# Substitutions in a minibinder against an Lrp-family regulator

The target is a DNA-binding transcriptional regulator of the Lrp family from Eubacteriales.

Target sequence: MIDDLELLRLIENNARLSSEEIAVMLGTTAADVEAEIKRLKDENIILGYNTIINWEKKAPDNCIGMIEVRITPVKNKGYDHIAQILSKYDKVTACYLMSGGFDLMIIYEDRTLRDIATFVTEKIATMEGVLSTTTHFILKKYKANGIIYDNPNSDDRQAIIL

Starting minibinder: GKKKLSKKEKKEVEKMMEKAADAALEYIEENGSKGISKEEIEEILEEFLDEAYRLLEKGDLTLEDVVVLFLSDLGFSASEIEKILDMLFQ

Predicted starting complex, target first:
């Protein structure tokens, strides 16, 4: 019997592990691992795999904005409708329902800061039900999705500071 | 909400944008040319001011964010903008 939490933690840390490697780590067979992964995908527990790329180093025309969205209170949870519409934009890479002073947090990525501002003014602020927006330009990404992007100790000479 | 800027508020915006242009020029002097001249920066600033007022009146961007957008239009990277903001506000 495979421990699903342990399997998920292994895959979360390294999605490129083979079924054979996972089987050794869990003390089971590759066939059992493959069957369990398929079951977890069928149940929408494993949603997909992604590669984390430091685009700032490869193509510096990758800009990120965080947009606060405030929505008119409505009986039928108007934020769900707006969130579904906004989530369909490929360049919207995150959409969260928030506690506190605004309703949705949107992460939007584009080539320039002007493109981000234009998307907000033309696509978000014009939507029925949107009361206001506040846009924050992300100037530097230190860490995201558990990955450190700008590590000051990562130069080629590597100073040992512990 | 949305609010039209007063004449006094527009003068304050103009003053801040001029300081931003000066900081950009100082940055270029210290760190090398971006391929943009002082005259080009001043021309872009003049064209940008009406948009700066509109952006602020919409309430989406703060004045600092409008400065960031202006510096981006001049061709500065996010890292360079961070340094120019330090010069401007320190």
């Amino acid at each position: 019997m495979i421990d699903d939490l342990e399997l998920l933690r292994l895959i979360e840390n390294n999605a490129r592990l083979s079924s054979e490697e996972i089987a050794v780590m869990l003390g089971t067979t590759a066939a059992d691992v493959e069957a369990e992964i398929k079951r977890l995908k069928d149940e929408n527990i494993i949603l997909g795999y992604n590669t984390i790329i430091n685009w700032e180093k490869k193509a510096p025309d990758n800009c990120i904005g965080m947009i606060e969205v405030r929505i008119t209170p409505v009986k039928n949870k108007g934020y769900d409708h707006i969130a579904q519409i906004l989530s369909k934009y490929d360049k919207v890479t995150a959409c969260y329902l928030m506690s506190g002073g605004f309703d949705l947090m949107i992460i939007y990525e584009d080539r320039t800061l002007r493109d981000i501002a234009t998307f907000v003014t033309e696509k978000i602020a014009t939507m029925e039900g949107v009361l206001s927006t506040t846009t924050h330009f992300i100037l530097k990404k230190y860490k995201a999705n558990g990955i450190i992007y700008d590590n000051p100790n990562s130069d080629d000479r590597q100073a040992i500071i512990l | 909400g949305k609010k039209k800027l007063s004449k006094k508020e527009k003068k304050e915006v103009e003053k801040m944008m001029e300081k931003a242009a000066d900081a950009a020029l100082e940055y270029i002097e210290e760190n090398g040319s971006k391929g943009i001249s002082k005259e080009e920066i001043e021309e872009i600033l003049e064209e940008f001011l009406d948009e700066a007022y509109r952006l602020l009146e919409k309430g989406d961007l703060t004045l600092e964010d409008v400065v960031v957008l202006f510096l981006s239009d001049l061709g500065f990277s996010a890292s360079e903008i961070e340094k120019i903001l330090d010069m401007l506000f320190q």

All structures and outcomes here are computational predictions, not experimental measurements.

## 1. Positions 60, 65 and 78

The first design has glutamine in place of Asp60, asparagine in place of Asp65 and proline in place of Ala78. The binder's Asp60, in a loop, hydrogen-bonds along the target's Thr133–Thr135 strand, while Asp65 (helix 3) and Ala78 (helix 4) rest against target Phe137 and Leu139, respectively.

The design ranks lower than the starting baseline. It yields no reliable complex, and no single substitution can be blamed.

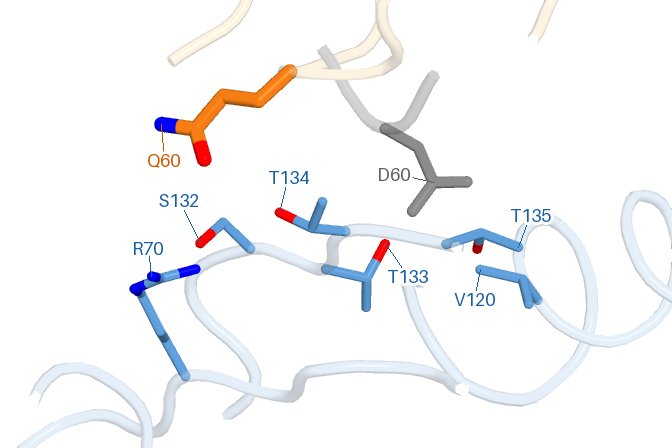
Glutamine in place of Asp60, overlaid on the baseline pose near target Thr133–Thr135, with the old side chain gray, the new one orange and target residues blue. Here and below, any dashes link polar atoms that lie close in one sampled model; only those that persist from model to model count as bonds in the text.

## 2. Positions 58, 60 and 78

Aspartate replaces Lys58, which grazes target Thr121 from helix 2. Serine replaces the strand-binding Asp60, and proline replaces Ala78 beside target Leu139.

Predicted to bind much more tightly, this design becomes the baseline. Asp58 makes no lasting contact, Ser60 keeps only the backbone hydrogen bond to target Thr135, and Pro78 meets target Cys63 as well as Leu139. The binder's Gly59 now hydrogen-bonds to target Thr134, Asp65 bonds to the Phe137 backbone, and Leu69 reaches Ala117. A smaller residue at 60 may let the loop settle against the strand, although the substitutions share the credit.

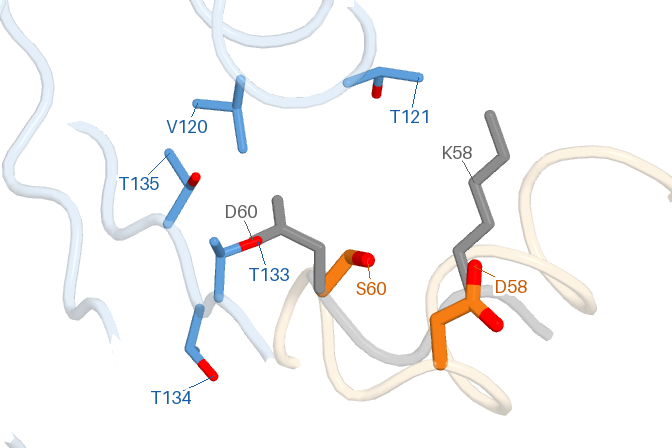
Serine in place of Asp60 and aspartate in place of Lys58, with target Thr121 and Thr133–Thr135.

## 3. Position 51

Aspartate takes the place of Glu51, a helix 2 residue salt-bridged to target Arg114.

The substitution is predicted to be deleterious. The salt bridge survives, but the binder's Leu69 loses target Ala117. Keeping the ion pair with a shorter side chain may shift the neighboring packing.

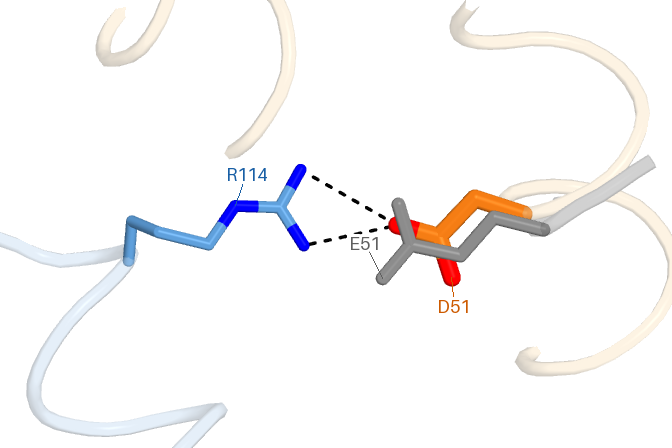
Aspartate in place of Glu51, beside target Arg114.

## 4. Positions 62, 65 and 67

This design has aspartate in place of Thr62, asparagine in place of Asp65 and isoleucine in place of Val67. The loop residue Thr62 brushes target His136. In helix 3, Asp65 engages target Phe137 and Val67 has no regular partner.

It ranks far lower, and its binding mode is unresolved. Asn65 recurs from design 1, making it a suspect, though again in company.

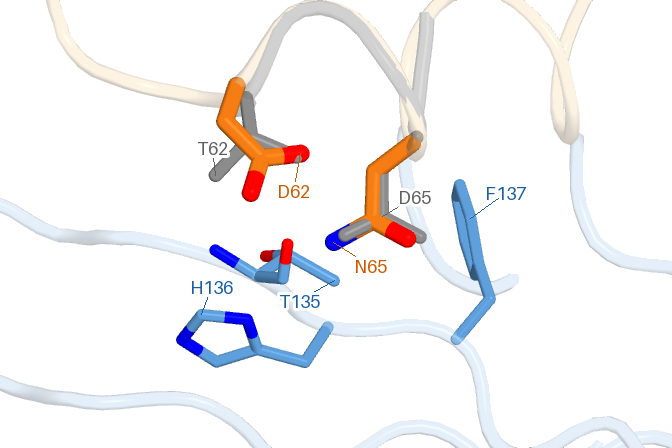
Asparagine in place of Asp65 and aspartate in place of Thr62, overlaid on the baseline pose near target Thr135–Phe137.

## 5. Positions 61 and 77

Two loop residues change: tryptophan replaces Leu61, which lies against target Thr135 and Phe137, and lysine replaces Ser77, which skims target Asp61.

The binder is predicted to bind more weakly. Trp61 adds target Ala117, and Lys77 forms a salt bridge with target Asp61. The binder's Ser60 and Glu82 gain contacts with target Thr133 and Leu139, but Gly59 loses its hydrogen bond to Thr134. The bulky indole may disturb the loop, though the lysine could also contribute.

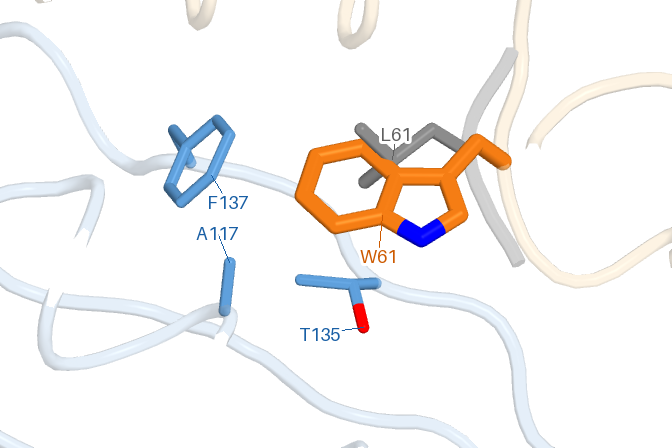
Tryptophan in place of Leu61, with target Ala117, Thr135 and Phe137.

## 6. Positions 34, 60 and 65

Valine replaces Lys34, a loop residue with no persistent target contact. Glutamine replaces Ser60 and asparagine replaces Asp65, which hydrogen-bond to the backbone of target Thr135 and Phe137, respectively.

The combination is predicted to be strongly deleterious, and the binder cannot be placed reliably. Changing both strand-binding residues is a plausible cause, but Val34 is not excluded.

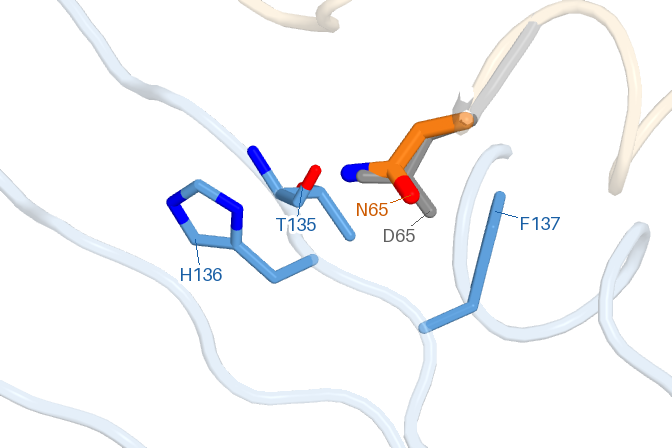
Asparagine in place of Asp65, overlaid on the baseline pose beside target Thr135, His136 and Phe137.

## 7. Position 78

Here arginine stands in place of Pro78, the helix 4 residue touching target Cys63 and Leu139.

The design ranks below the baseline. Arg78 keeps both contacts and hydrogen-bonds to the backbone of target Asn62, yet the binder's Leu69 leaves target Ala117. A compact, rigid proline probably suits this nonpolar patch better than a long, charged chain.

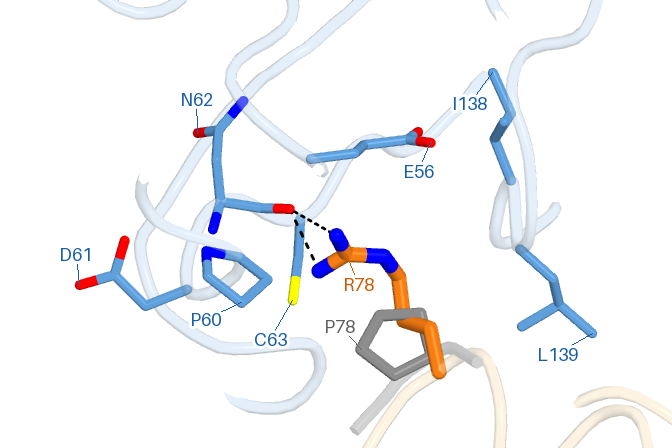
Arginine in place of Pro78, with target residues including Asn62, Cys63 and Leu139.

## 8. Position 69

Phenylalanine replaces Leu69, which projects from helix 3 among target Leu113, Arg114, Ala117 and Phe137.

This binder is predicted to bind more weakly. Phe69 keeps the same partners, while the binder's Val68 gains target Leu139 and Pro78 gains target Asp61. The contacts do not explain the decline; a flat ring may simply fit less well than leucine.

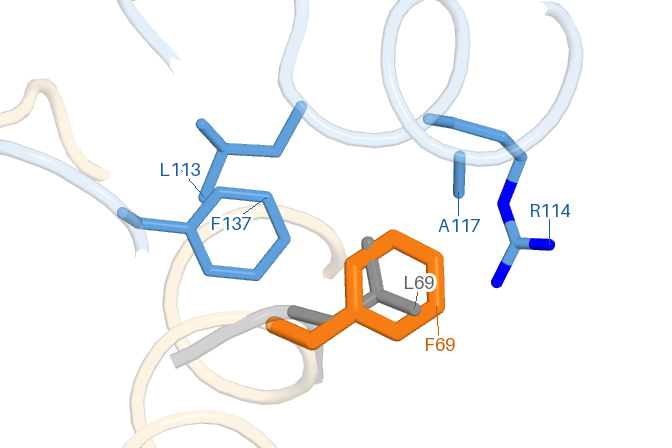
Phenylalanine in place of Leu69, among target Leu113, Arg114, Ala117 and Phe137.

## 9. Position 72

The substitution is threonine in place of Ser72, which sits in helix 3 against target Leu113.

Its predicted effect is severely deleterious, leaving no dependable model of the complex. Threonine keeps the hydroxyl and adds only a methyl branch, which suggests very little spare room here.

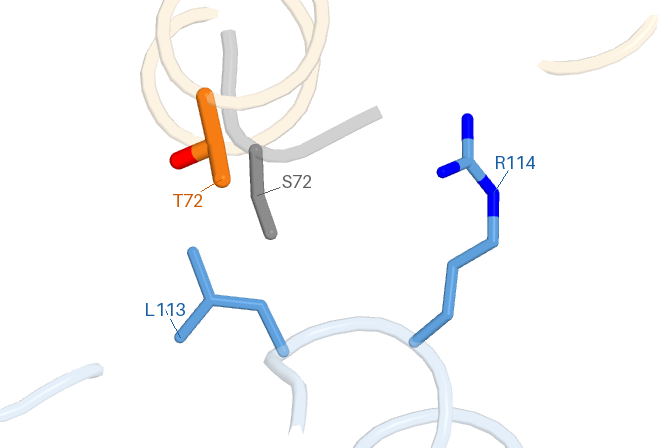
Threonine in place of Ser72, beside target Leu113 and Arg114.

## 10. Positions 65 and 69

Within helix 3, glutamate replaces Asp65, which bonds to the backbone of target Phe137, and histidine replaces Leu69, which covers the patch around target Leu113 and Ala117.

The design ranks much lower and has no well-defined bound arrangement. Glutamate may overshoot the backbone hydrogen bond, and histidine brings polarity to a largely nonpolar site; either could be responsible.

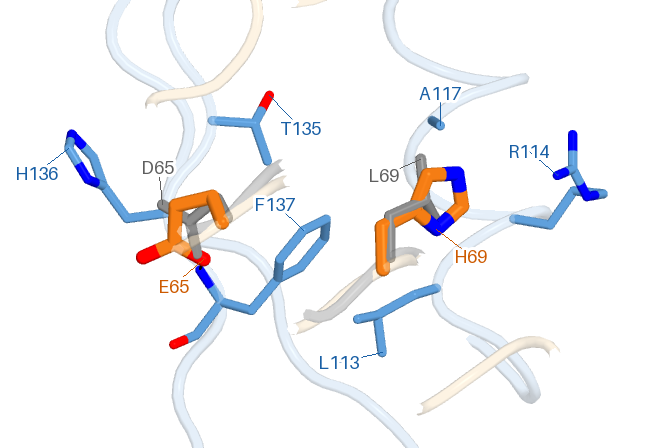
Histidine in place of Leu69 and glutamate in place of Asp65, with target Leu113, Ala117 and Phe137.

## 11. Position 61

Methionine takes the place of Leu61, the loop residue resting on target Thr135 and Phe137.

The substitution is predicted to be beneficial and enters the baseline. Met61 keeps both partners, and the binder's Val68 gains target Leu139. A flexible, unbranched chain may follow the strand surface more easily than leucine or tryptophan.

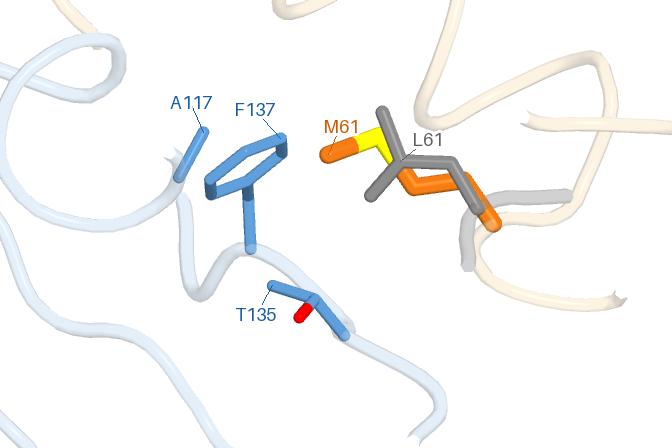
Methionine in place of Leu61, with target Ala117, Thr135 and Phe137.

## 12. Positions 78 and 82

In helix 4, tyrosine replaces Pro78, which meets target Cys63 and Leu139. Aspartate replaces Glu82, which lightly contacts target Leu139, Lys140 and Tyr142.

The binder is predicted to bind far more weakly. Tyr78 adds target Leu113, but Asp82 loses touch with the target and the binder's Ile81 leaves Leu139. The large ring may wedge the helix away, consistent with the arginine result, although the shorter acid may also matter.

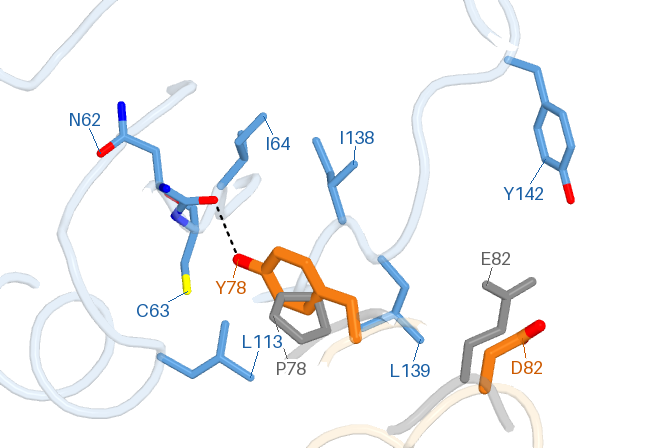
Tyrosine in place of Pro78 and aspartate in place of Glu82, with target Cys63, Leu113, Leu139 and Tyr142.

## 13. Positions 68 and 77

Alanine replaces Val68, which contacts target Phe137 and Leu139 from helix 3, and asparagine replaces Ser77, a loop residue with no stable partner in this baseline.

The design ranks higher, and both substitutions are carried forward. Ala68 only grazes target Leu113 and Phe137, while Asn77 and Pro78 now meet target Asp61. The binder's Ser72 hydrogen-bonds to the backbone of target Leu113, and Ile81 reaches that residue too. Less bulk at 68 may allow a closer approach, though Asn77 could equally contribute.

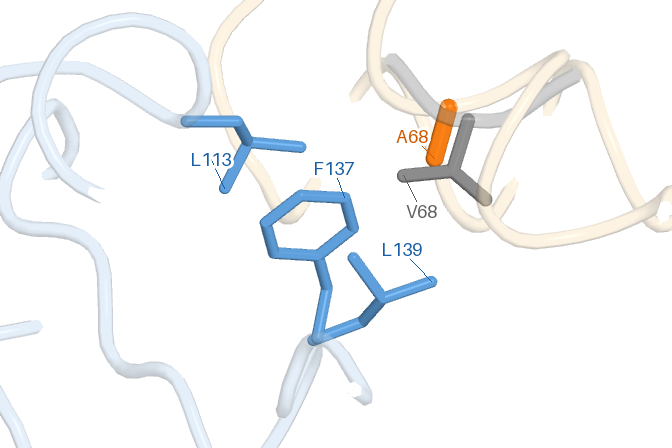
Alanine in place of Val68, with target Leu113, Phe137 and Leu139.

## 14. Position 72

Leucine replaces Ser72, the helix 3 residue that both touches target Leu113 and hydrogen-bonds to its backbone.

This design falls far down the ranking, with no trustworthy complex. Leucine lacks the hydroxyl, but threonine retains it and also fares badly, so crowding is the likelier shared cause.

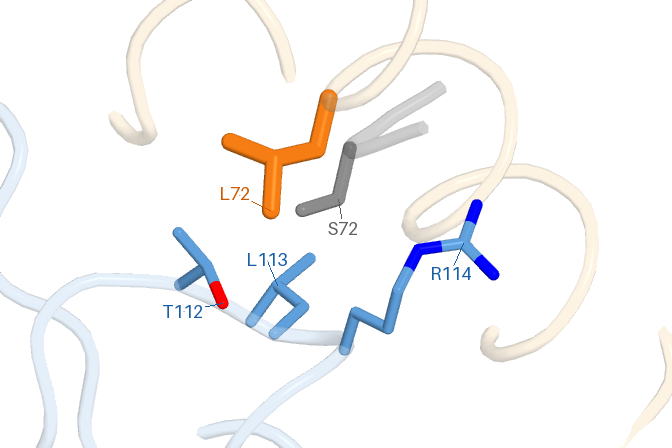
Leucine in place of Ser72, beside target Thr112, Leu113 and Arg114.

## 15. Positions 60 and 65

Glutamine replaces Ser60, whose backbone pairs with target Thr135. Asparagine replaces Asp65, which contacts target His136 and Phe137 and bonds to the latter's backbone.

The pair is predicted to be deleterious. Gln60 preserves the backbone pairing, but Asn65 loses the hydrogen bond and His136, and the binder's Leu69 loses target Phe137. Neutral asparagine is probably a poorer acceptor than aspartate, although it is never tested alone.

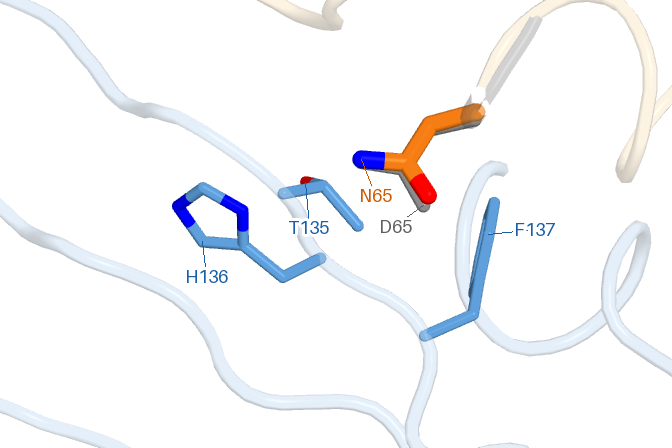
Asparagine in place of Asp65, beside target Thr135, His136 and Phe137.

## What the predictions favor

Design 13 is the best overall. It carries Asp58, Ser60, Met61, Ala68, Asn77 and Pro78, ranks far above the start and has a confidently modelled interface.

Its sequence: GKKKLSKKEKKEVEKMMEKAADAALEYIEENGSKGISKEEIEEILEEFLDEAYRLLEDGSMTLEDVVALFLSDLGFNPSEIEKILDMLFQ

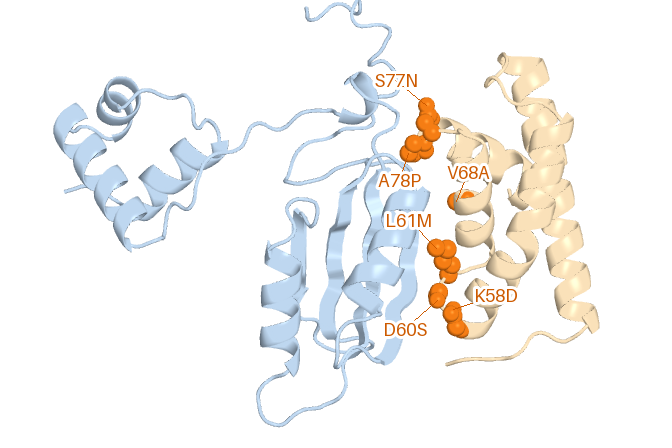
The final complex, with the target pale blue, the binder pale orange and side chains that differ from the start as orange spheres.

Along the target's Thr133–Phe137 strand, the predictions favor backbone hydrogen bonds from the binder's Gly59 and Ser60, a flexible hydrophobic residue at 61 and aspartate at 65. Around target Leu113 and Ala117, they favor leucine at 69 and small side chains at 72 and probably 68. The binder's Glu51 and Asp73 pair with target Arg114, with the longer acid preferred at 51. Target Leu139 is covered by a compact Pro78, Ile81 and Glu82, which also forms a salt bridge with target Lys140, while Asn77 meets target Asp61.

The predictions argue against enlarging binder position 72, placing an aromatic ring at 69 or putting a long side chain at 78. Less certainly, because these changes come only in combinations, they disfavor tryptophan at 61, glutamine at 60 and replacing Asp65. Added contacts often accompany a lower rank, so close fit appears to matter more to this target than extra bulk.